# Shaping a helical minibinder to a Bacillales luciferase domain protein

Our target is a luciferase domain-containing protein from Bacillales. The site combines a patch of beta strands, rich in histidine, with neighboring loops that carry tyrosines and an arginine.

Target sequence: MTGSGGTALTEELLTWDGVTKHPHRYGGIEFQLNGKEIGHLHGNRLFDLLSPKSERDRWIEEGKARPHHMYPDSNWVSVYLNSEQDVTHAVEIARYKFERMQE

Our starting binder, 80 residues long: SIYFGMSFKELEKELDKLEASQKKNPNDKKALKKILKKIPEYRDAVQDLIDNPDDDHQEDLQQLMIDAIEFKHYIKRKTQ

This is the structural model for those sequences.
Amino acid sequence: MTGSGGTALTEELLTWDGVTKHPHRYGGIEFQLNGKEIGHLHGNRLFDLLSPKSERDRWIEEGKARPHHMYPDSNWVSVYLNSEQDVTHAVEIARYKFERMQE
Amino acid sequence: SIYFGMSFKELEKELDKLEASQKKNPNDKKALKKILKKIPEYRDAVQDLIDNPDDDHQEDLQQLMIDAIEFKHYIKRKTQ
């Protein structure tokens, strides 16, 4: 794994039909489907995503994500991209949301 | 606070105003600290709407709250 887990995540998500990349409001990269945010990156190491509480709780219980790094009481989750497995977890979480957004 | 009672759309515009003020005064630490003092009051007003459900805007309010939190962090880096 390079020190650029965010690059690997970006490359995967941009292969998904309709997914686009945008500047995130206060820095970083934001991924969207039809003008709605899937999730966003802070640099190459931290991926944040908003999901329903049940999905948030699941990802945390399974050890795939952590409570949000600055808003832990919310439905936001954070995935620290330190390994290939972390990127795999982030992709899985993002894919689950992406498929729900298409329903 | 001046933010209580505002709708989602009004709070959205108020964050835009705070952002515009930061961009106008990017290196003025005194002006930035004034903005930093407003953010807790702004967040309290957003939280009030989250707690008193408006079914039309719940996801949007969660986004707005994270925007306010990230804005605070962004500004704090500039005042150190």

The binder meets the site mainly through its third helix, with help from the first. Every complex here is a model, so the outcomes are predictions too, not measurements. Each step is compared with the best design so far, which we call the parent sequence.

## Facing the target's Arg25 and Tyr26

We begin on the binder's third helix with Asp67 to Asn and Glu70 to Pro, and computed binding goes down sharply. In the parent, Asp67 forms a salt bridge with the target's Arg25, while Glu70 hydrogen bonds to His24, His40 and His42. The variant has no reliable pose. Proline plausibly disrupts the helix, though we cannot separate the substitutions.

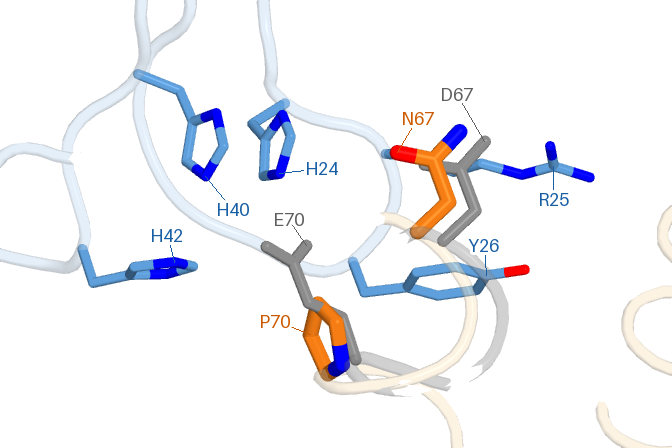
Asp67 to Asn and Glu70 to Pro, overlaid on the parent's pose near His24, Arg25, Tyr26, His40 and His42, with old side chains gray, new ones orange and target residues blue. These views use one predicted model apiece and draw its polar contacts as dashes; the discussion ignores those that don't recur across predictions.

On the first helix, Asp16 to Asn leaves predicted binding essentially unchanged. A salt bridge to the target's Arg25 becomes a hydrogen bond, suggesting that this charge is dispensable. We keep the parent.

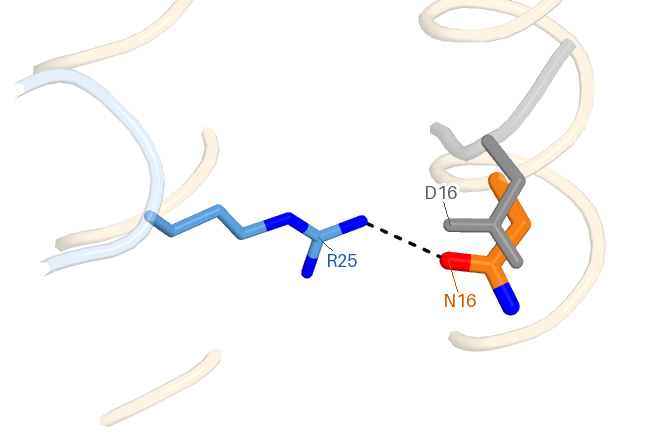
Asp16 to Asn beside the target's Arg25.

One turn along, Glu19 to Ala is predicted to bind worse. Glutamate pairs with the target's Arg25 and rests against Tyr26, whereas alanine hardly reaches either. The binder's Leu15 and Asp67 also lose Arg25, so the cost may extend beyond one side chain. Glutamate stays.

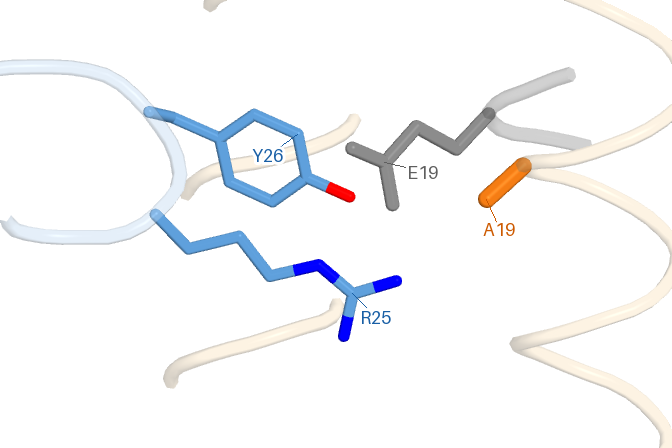
Glu19 to Ala with the target's Arg25 and Tyr26.

Combining Glu19 to Val with Ile66 to Arg is computed to be highly unfavorable, and no dependable pose emerges. Valine removes the salt bridge to Arg25, while arginine brings charge where isoleucine nestles among the target's His68, Tyr71 and Trp76. Either could be responsible, and neither is retained.

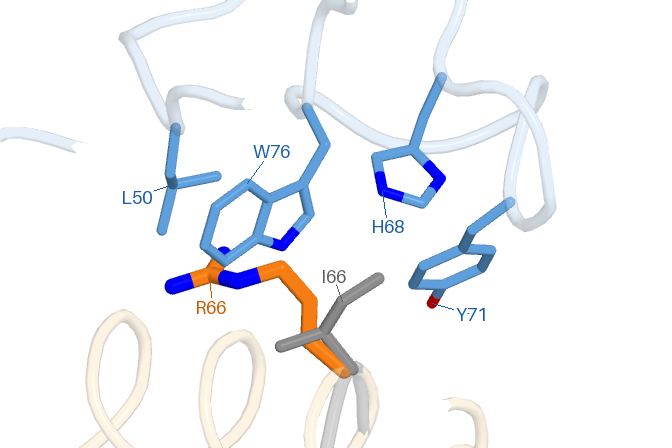
Ile66 to Arg, overlaid on the parent's pose among the target's Leu50, His68, Tyr71 and Trp76.

## Around the rim

Near the beginning of the third helix, Glu59 to Ile is computed to be neutral. Both side chains only graze the target's Leu50, so the added hydrophobicity apparently finds little to cover. The parent stands.

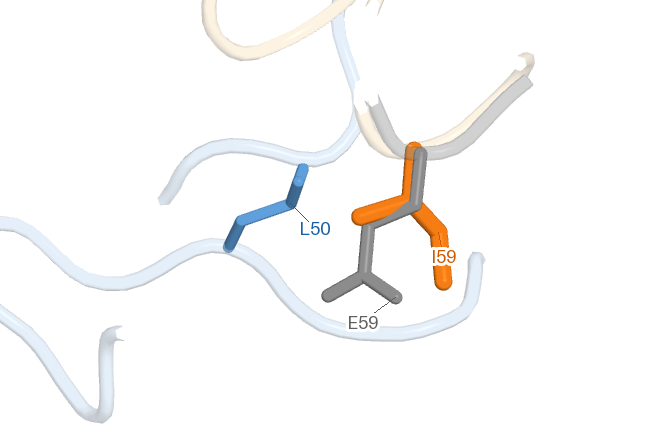
Glu59 to Ile near the target's Leu50.

With Phe71 to Ile, farther along that helix, predicted binding is about the same. The ring's packing against the target's Tyr26 fades, and the binder's Leu15 and Asp16 lose Arg25. However, its Gln22 gains a hydrogen bond to Tyr26, which may compensate. We keep phenylalanine.

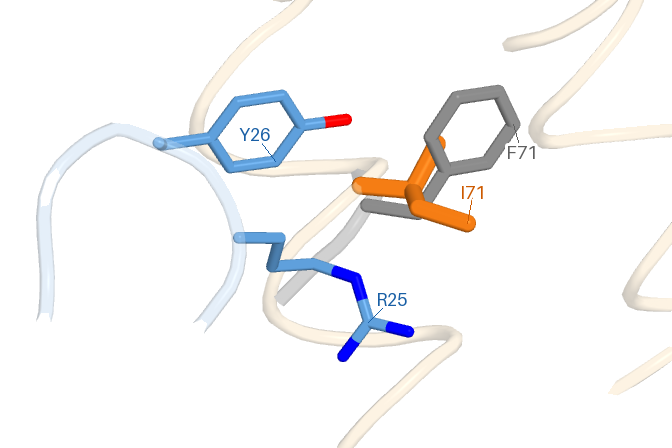
Phe71 to Ile beside the target's Arg25 and Tyr26.

On the second helix, Gln47 to Met makes no appreciable difference to computed binding. Methionine lies against the target's Tyr71, which glutamine only brushes, but an extra contact need not bring a gain. It is not carried forward.

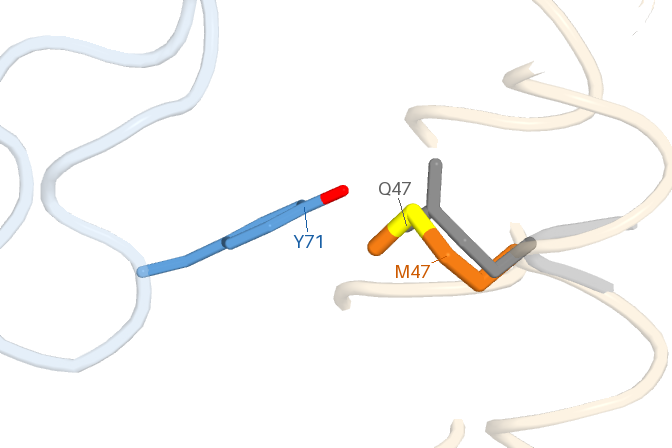
Gln47 to Met next to the target's Tyr71.

## The middle of the interface

Next comes Ile66 to Leu, which is predicted to boost binding. Leucine touches the same target residues, His68, Tyr71 and Trp76, but the binder's Gln62 now packs against Asn75 and hydrogen bonds to its backbone. Moving the side chain's branch outward may let the helix settle more comfortably. This becomes the parent sequence.

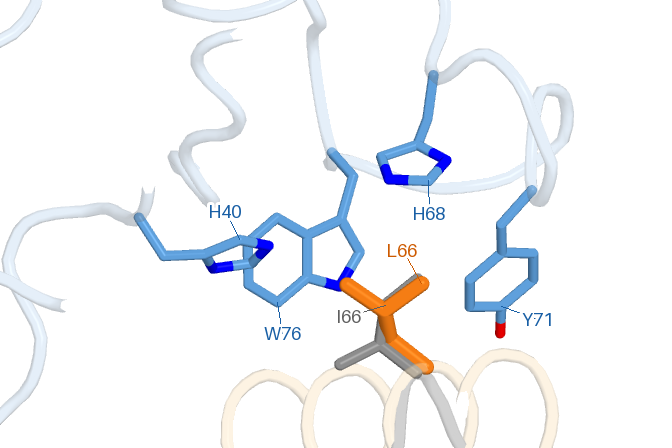
Ile66 to Leu among the target's His40, His68, Tyr71 and Trp76.

When we pair Glu19 to Asp with Phe71 to Leu, predicted binding is stronger. Aspartate gives up the salt bridge to Arg25 but, like glutamate in this parent, hydrogen bonds to the target's Tyr26. Leucine takes over phenylalanine's packing on that ring, and the binder's Glu70 loses its bond to His42. These contacts do not explain the gain. Both substitutions go forward.

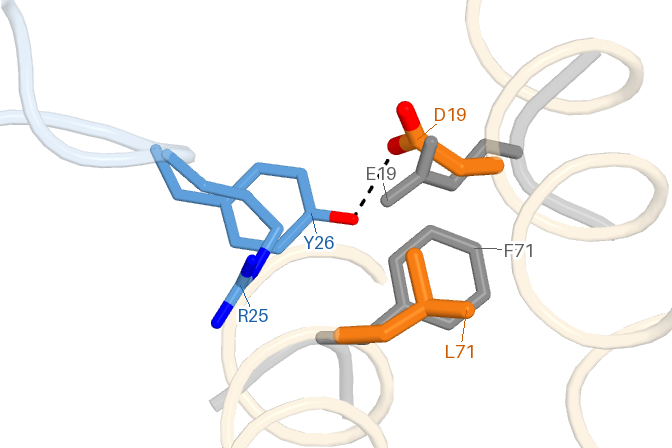
Glu19 to Asp and Phe71 to Leu with the target's Arg25 and Tyr26.

Reversing one of them, Leu71 to Phe, leaves computed binding level. Either residue packs against the target's Tyr26. The bridge from position 19 to Arg25 and the bond from Glu70 to His42 return, while the binder's His73 loses Met70. This points to Asp19 as the likelier source of the previous gain. Leucine remains.

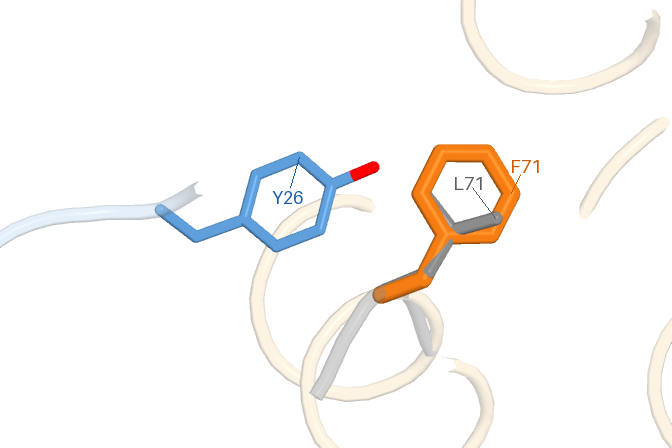
Leu71 to Phe against the target's Tyr26.

## Along the third helix

With Gln62 to Thr, computed binding goes down. Threonine keeps the packing on the target's Leu50 and the main-chain hydrogen bond to Trp76, but loses Ser74 and Asn75. It is probably too short to reach that loop, so we retain glutamine.

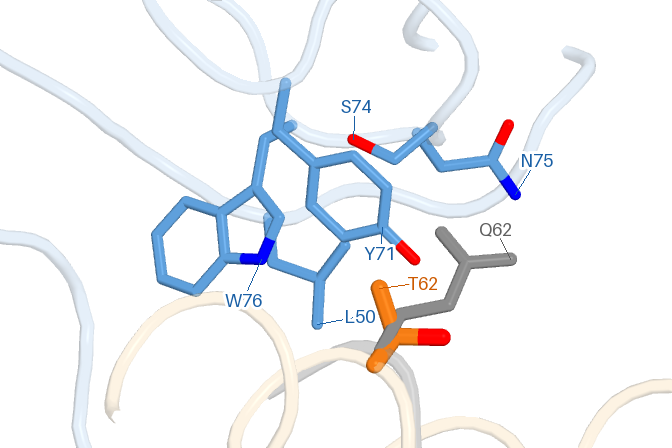
Gln62 to Thr near the target's Leu50, Tyr71, Ser74, Asn75 and Trp76.

The substitution Asp67 to Trp is predicted to bind better. By now aspartate has lost its original salt bridge and merely skims the target's Tyr26. Tryptophan packs against both Arg25 and Tyr26 and hydrogen bonds to the tyrosine, while the binder's Gln63 gains contact with Leu50. A broad ring seems well suited to these flat side chains, and we adopt it.

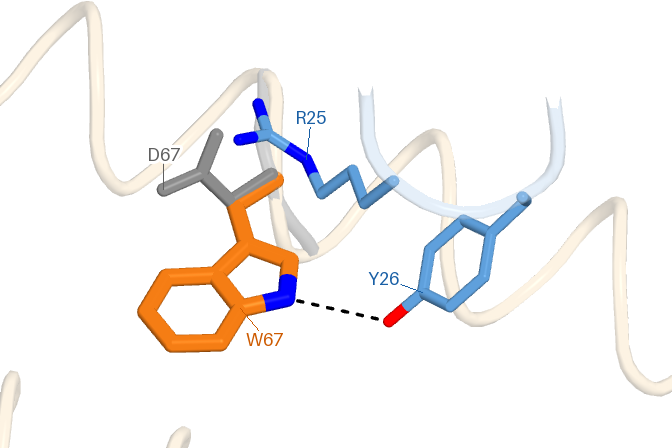
Asp67 to Trp beside the target's Arg25 and Tyr26.

One turn back, Gln63 to Trp is predicted to diminish binding greatly. Glutamine already fits against the target's Leu50 and Trp76, and the variant cannot be placed with confidence. There may be no room for the rings, so glutamine stays.

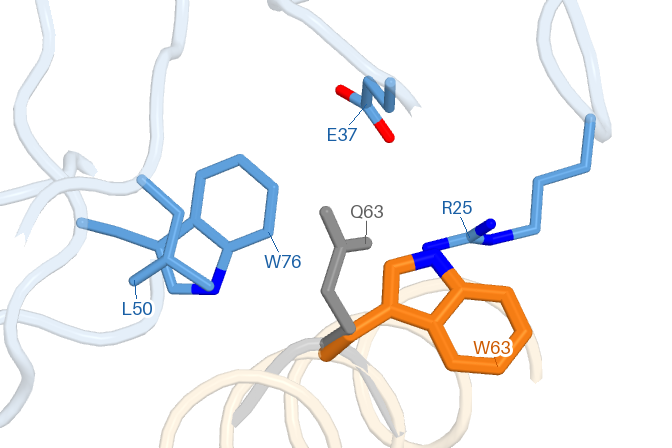
Gln63 to Trp, overlaid on the parent's pose near the target's Arg25, Glu37, Leu50 and Trp76.

For Leu66 to Phe, predicted binding is far weaker, again without a trustworthy pose. The space among the target's His68, Tyr71 and Trp76 accepts isoleucine and prefers leucine, so a rigid aromatic ring probably overfills it. We keep leucine.

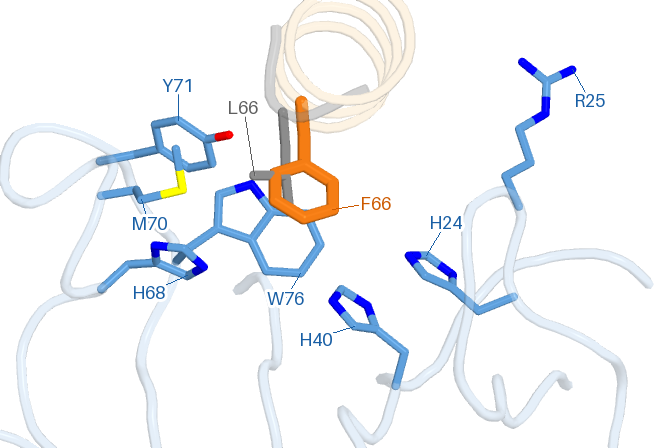
Leu66 to Phe, overlaid on the parent's pose amid target residues including His68, Tyr71 and Trp76.

## The flanking loops

Together, Glu59 to Asp and Met65 to Leu are computed to be unfavorable. Aspartate now packs on the target's Leu50, and leucine preserves methionine's contact with Tyr71. Yet the binder's Gln62 lets go of Ser74 and Asn75, which may explain the drop. We cannot tell which substitution causes it, and discard both.

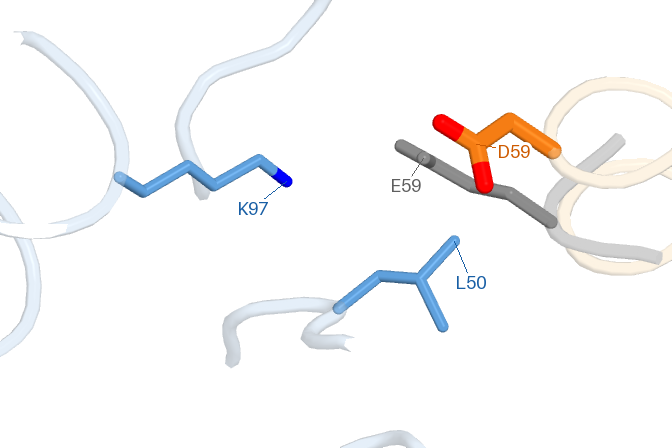
Glu59 to Asp near the target's Leu50 and Lys97.

With Trp67 to Gly and Ile69 to Asn, computed binding goes down steeply. Glycine abandons tryptophan's hold on the target's Arg25 and Tyr26 and may loosen the helix. Asparagine keeps Tyr71 but loses Met70, and the binder's Gln62 again leaves its loop. New salt bridges, from the binder's Glu59 and Asp60 to Arg100 and Lys36 respectively, evidently cannot compensate. The parent stands.

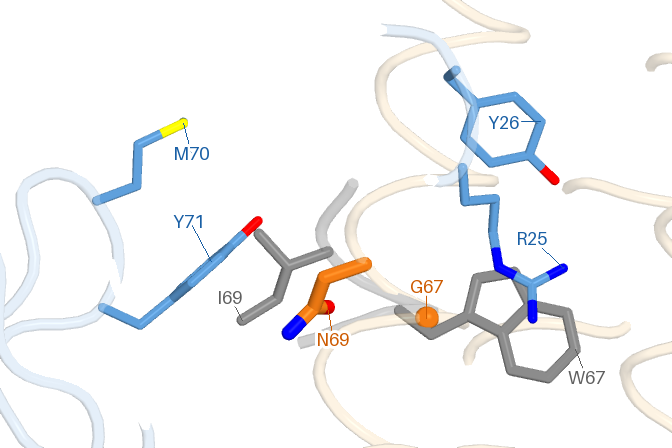
Trp67 to Gly and Ile69 to Asn with the target's Arg25, Tyr26, Met70 and Tyr71.

Ile50 to Met on the second helix, combined with Gln62 to His, is predicted to bind worse. Position 50 hardly meets the target's Tyr71 either way. Histidine still touches Ser74 and Asn75 but lacks the hydrogen bond to the Asn75 backbone, and the binder's Leu66 loses His68 and Tyr71. Histidine is the likelier cause, though it is not tested alone. Neither is kept.

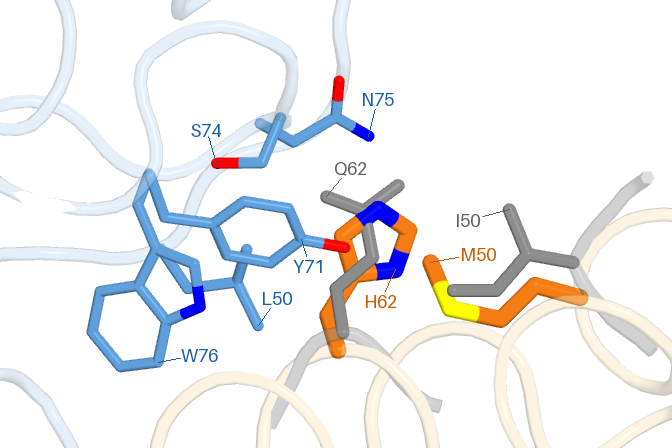
Ile50 to Met and Gln62 to His near the target's Leu50, Tyr71, Ser74, Asn75 and Trp76.

Back on the first helix, Asp19 to Gly makes predicted binding much weaker. Aspartate's packing and hydrogen bond with the target's Tyr26 vanish, as does the bond from the binder's Trp67 to that tyrosine. The binder's Asp16 picks up Arg25 while Glu70 loses it. As with alanine earlier, trimming position 19 seems to unsettle neighboring contacts. Aspartate stays.

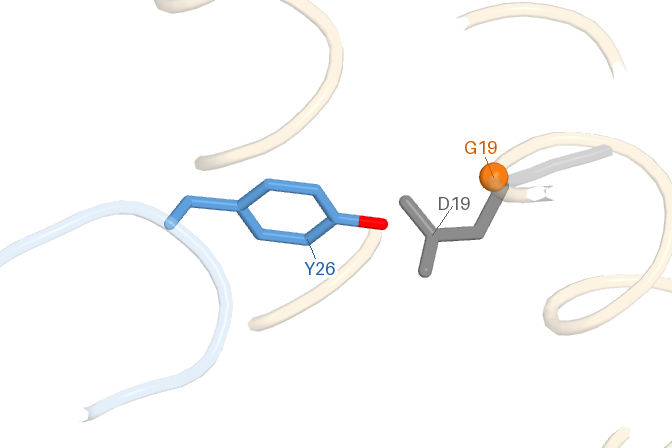
Asp19 to Gly beside the target's Tyr26.

## What this target wants

The best design carries Glu19 to Asp, Ile66 to Leu, Asp67 to Trp and Phe71 to Leu. It has a confidently modeled interface and is predicted to bind far better than the starting binder.

Its sequence: SIYFGMSFKELEKELDKLDASQKKNPNDKKALKKILKKIPEYRDAVQDLIDNPDDDHQEDLQQLMLWAIELKHYIKRKTQ

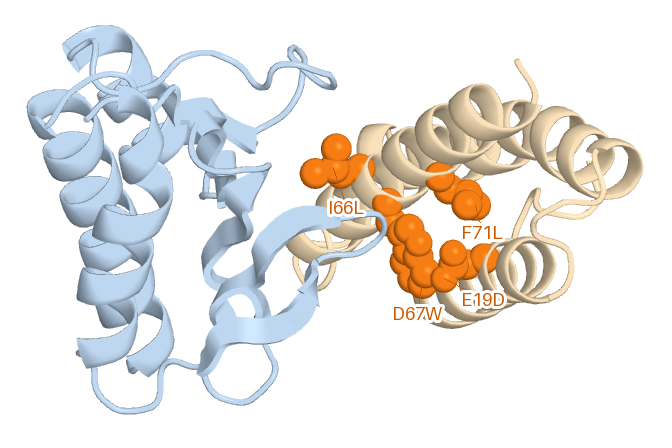
The whole final complex, with the target pale blue, the binder pale orange and side chains that differ from the start as orange spheres.

The predictions favor a binder that surrounds the target's Tyr26: a short acid at position 19 to hydrogen bond with it, tryptophan at 67 to cover it along with Arg25, and leucine or phenylalanine at 71. They favor leucine at 66, among the target's His68, Tyr71 and Trp76, and glutamine at 62 to reach the Asn75 backbone.

The binder's Met65 and Ile69 add hydrophobic packing on the target's Tyr71, and Glu70 engages His24 and Arg25, although these positions are changed only in pairs. Positions 16, 47 and 59 appear more forgiving.

The models argue against large aromatics at 63 or 66, a shortened side chain at 62, and alanine or glycine at 19. Proline and glycine within the third helix are suspect too. Overall, predicted binding here seems to depend more on close fit and well-placed hydrogen bonds than on extra salt bridges.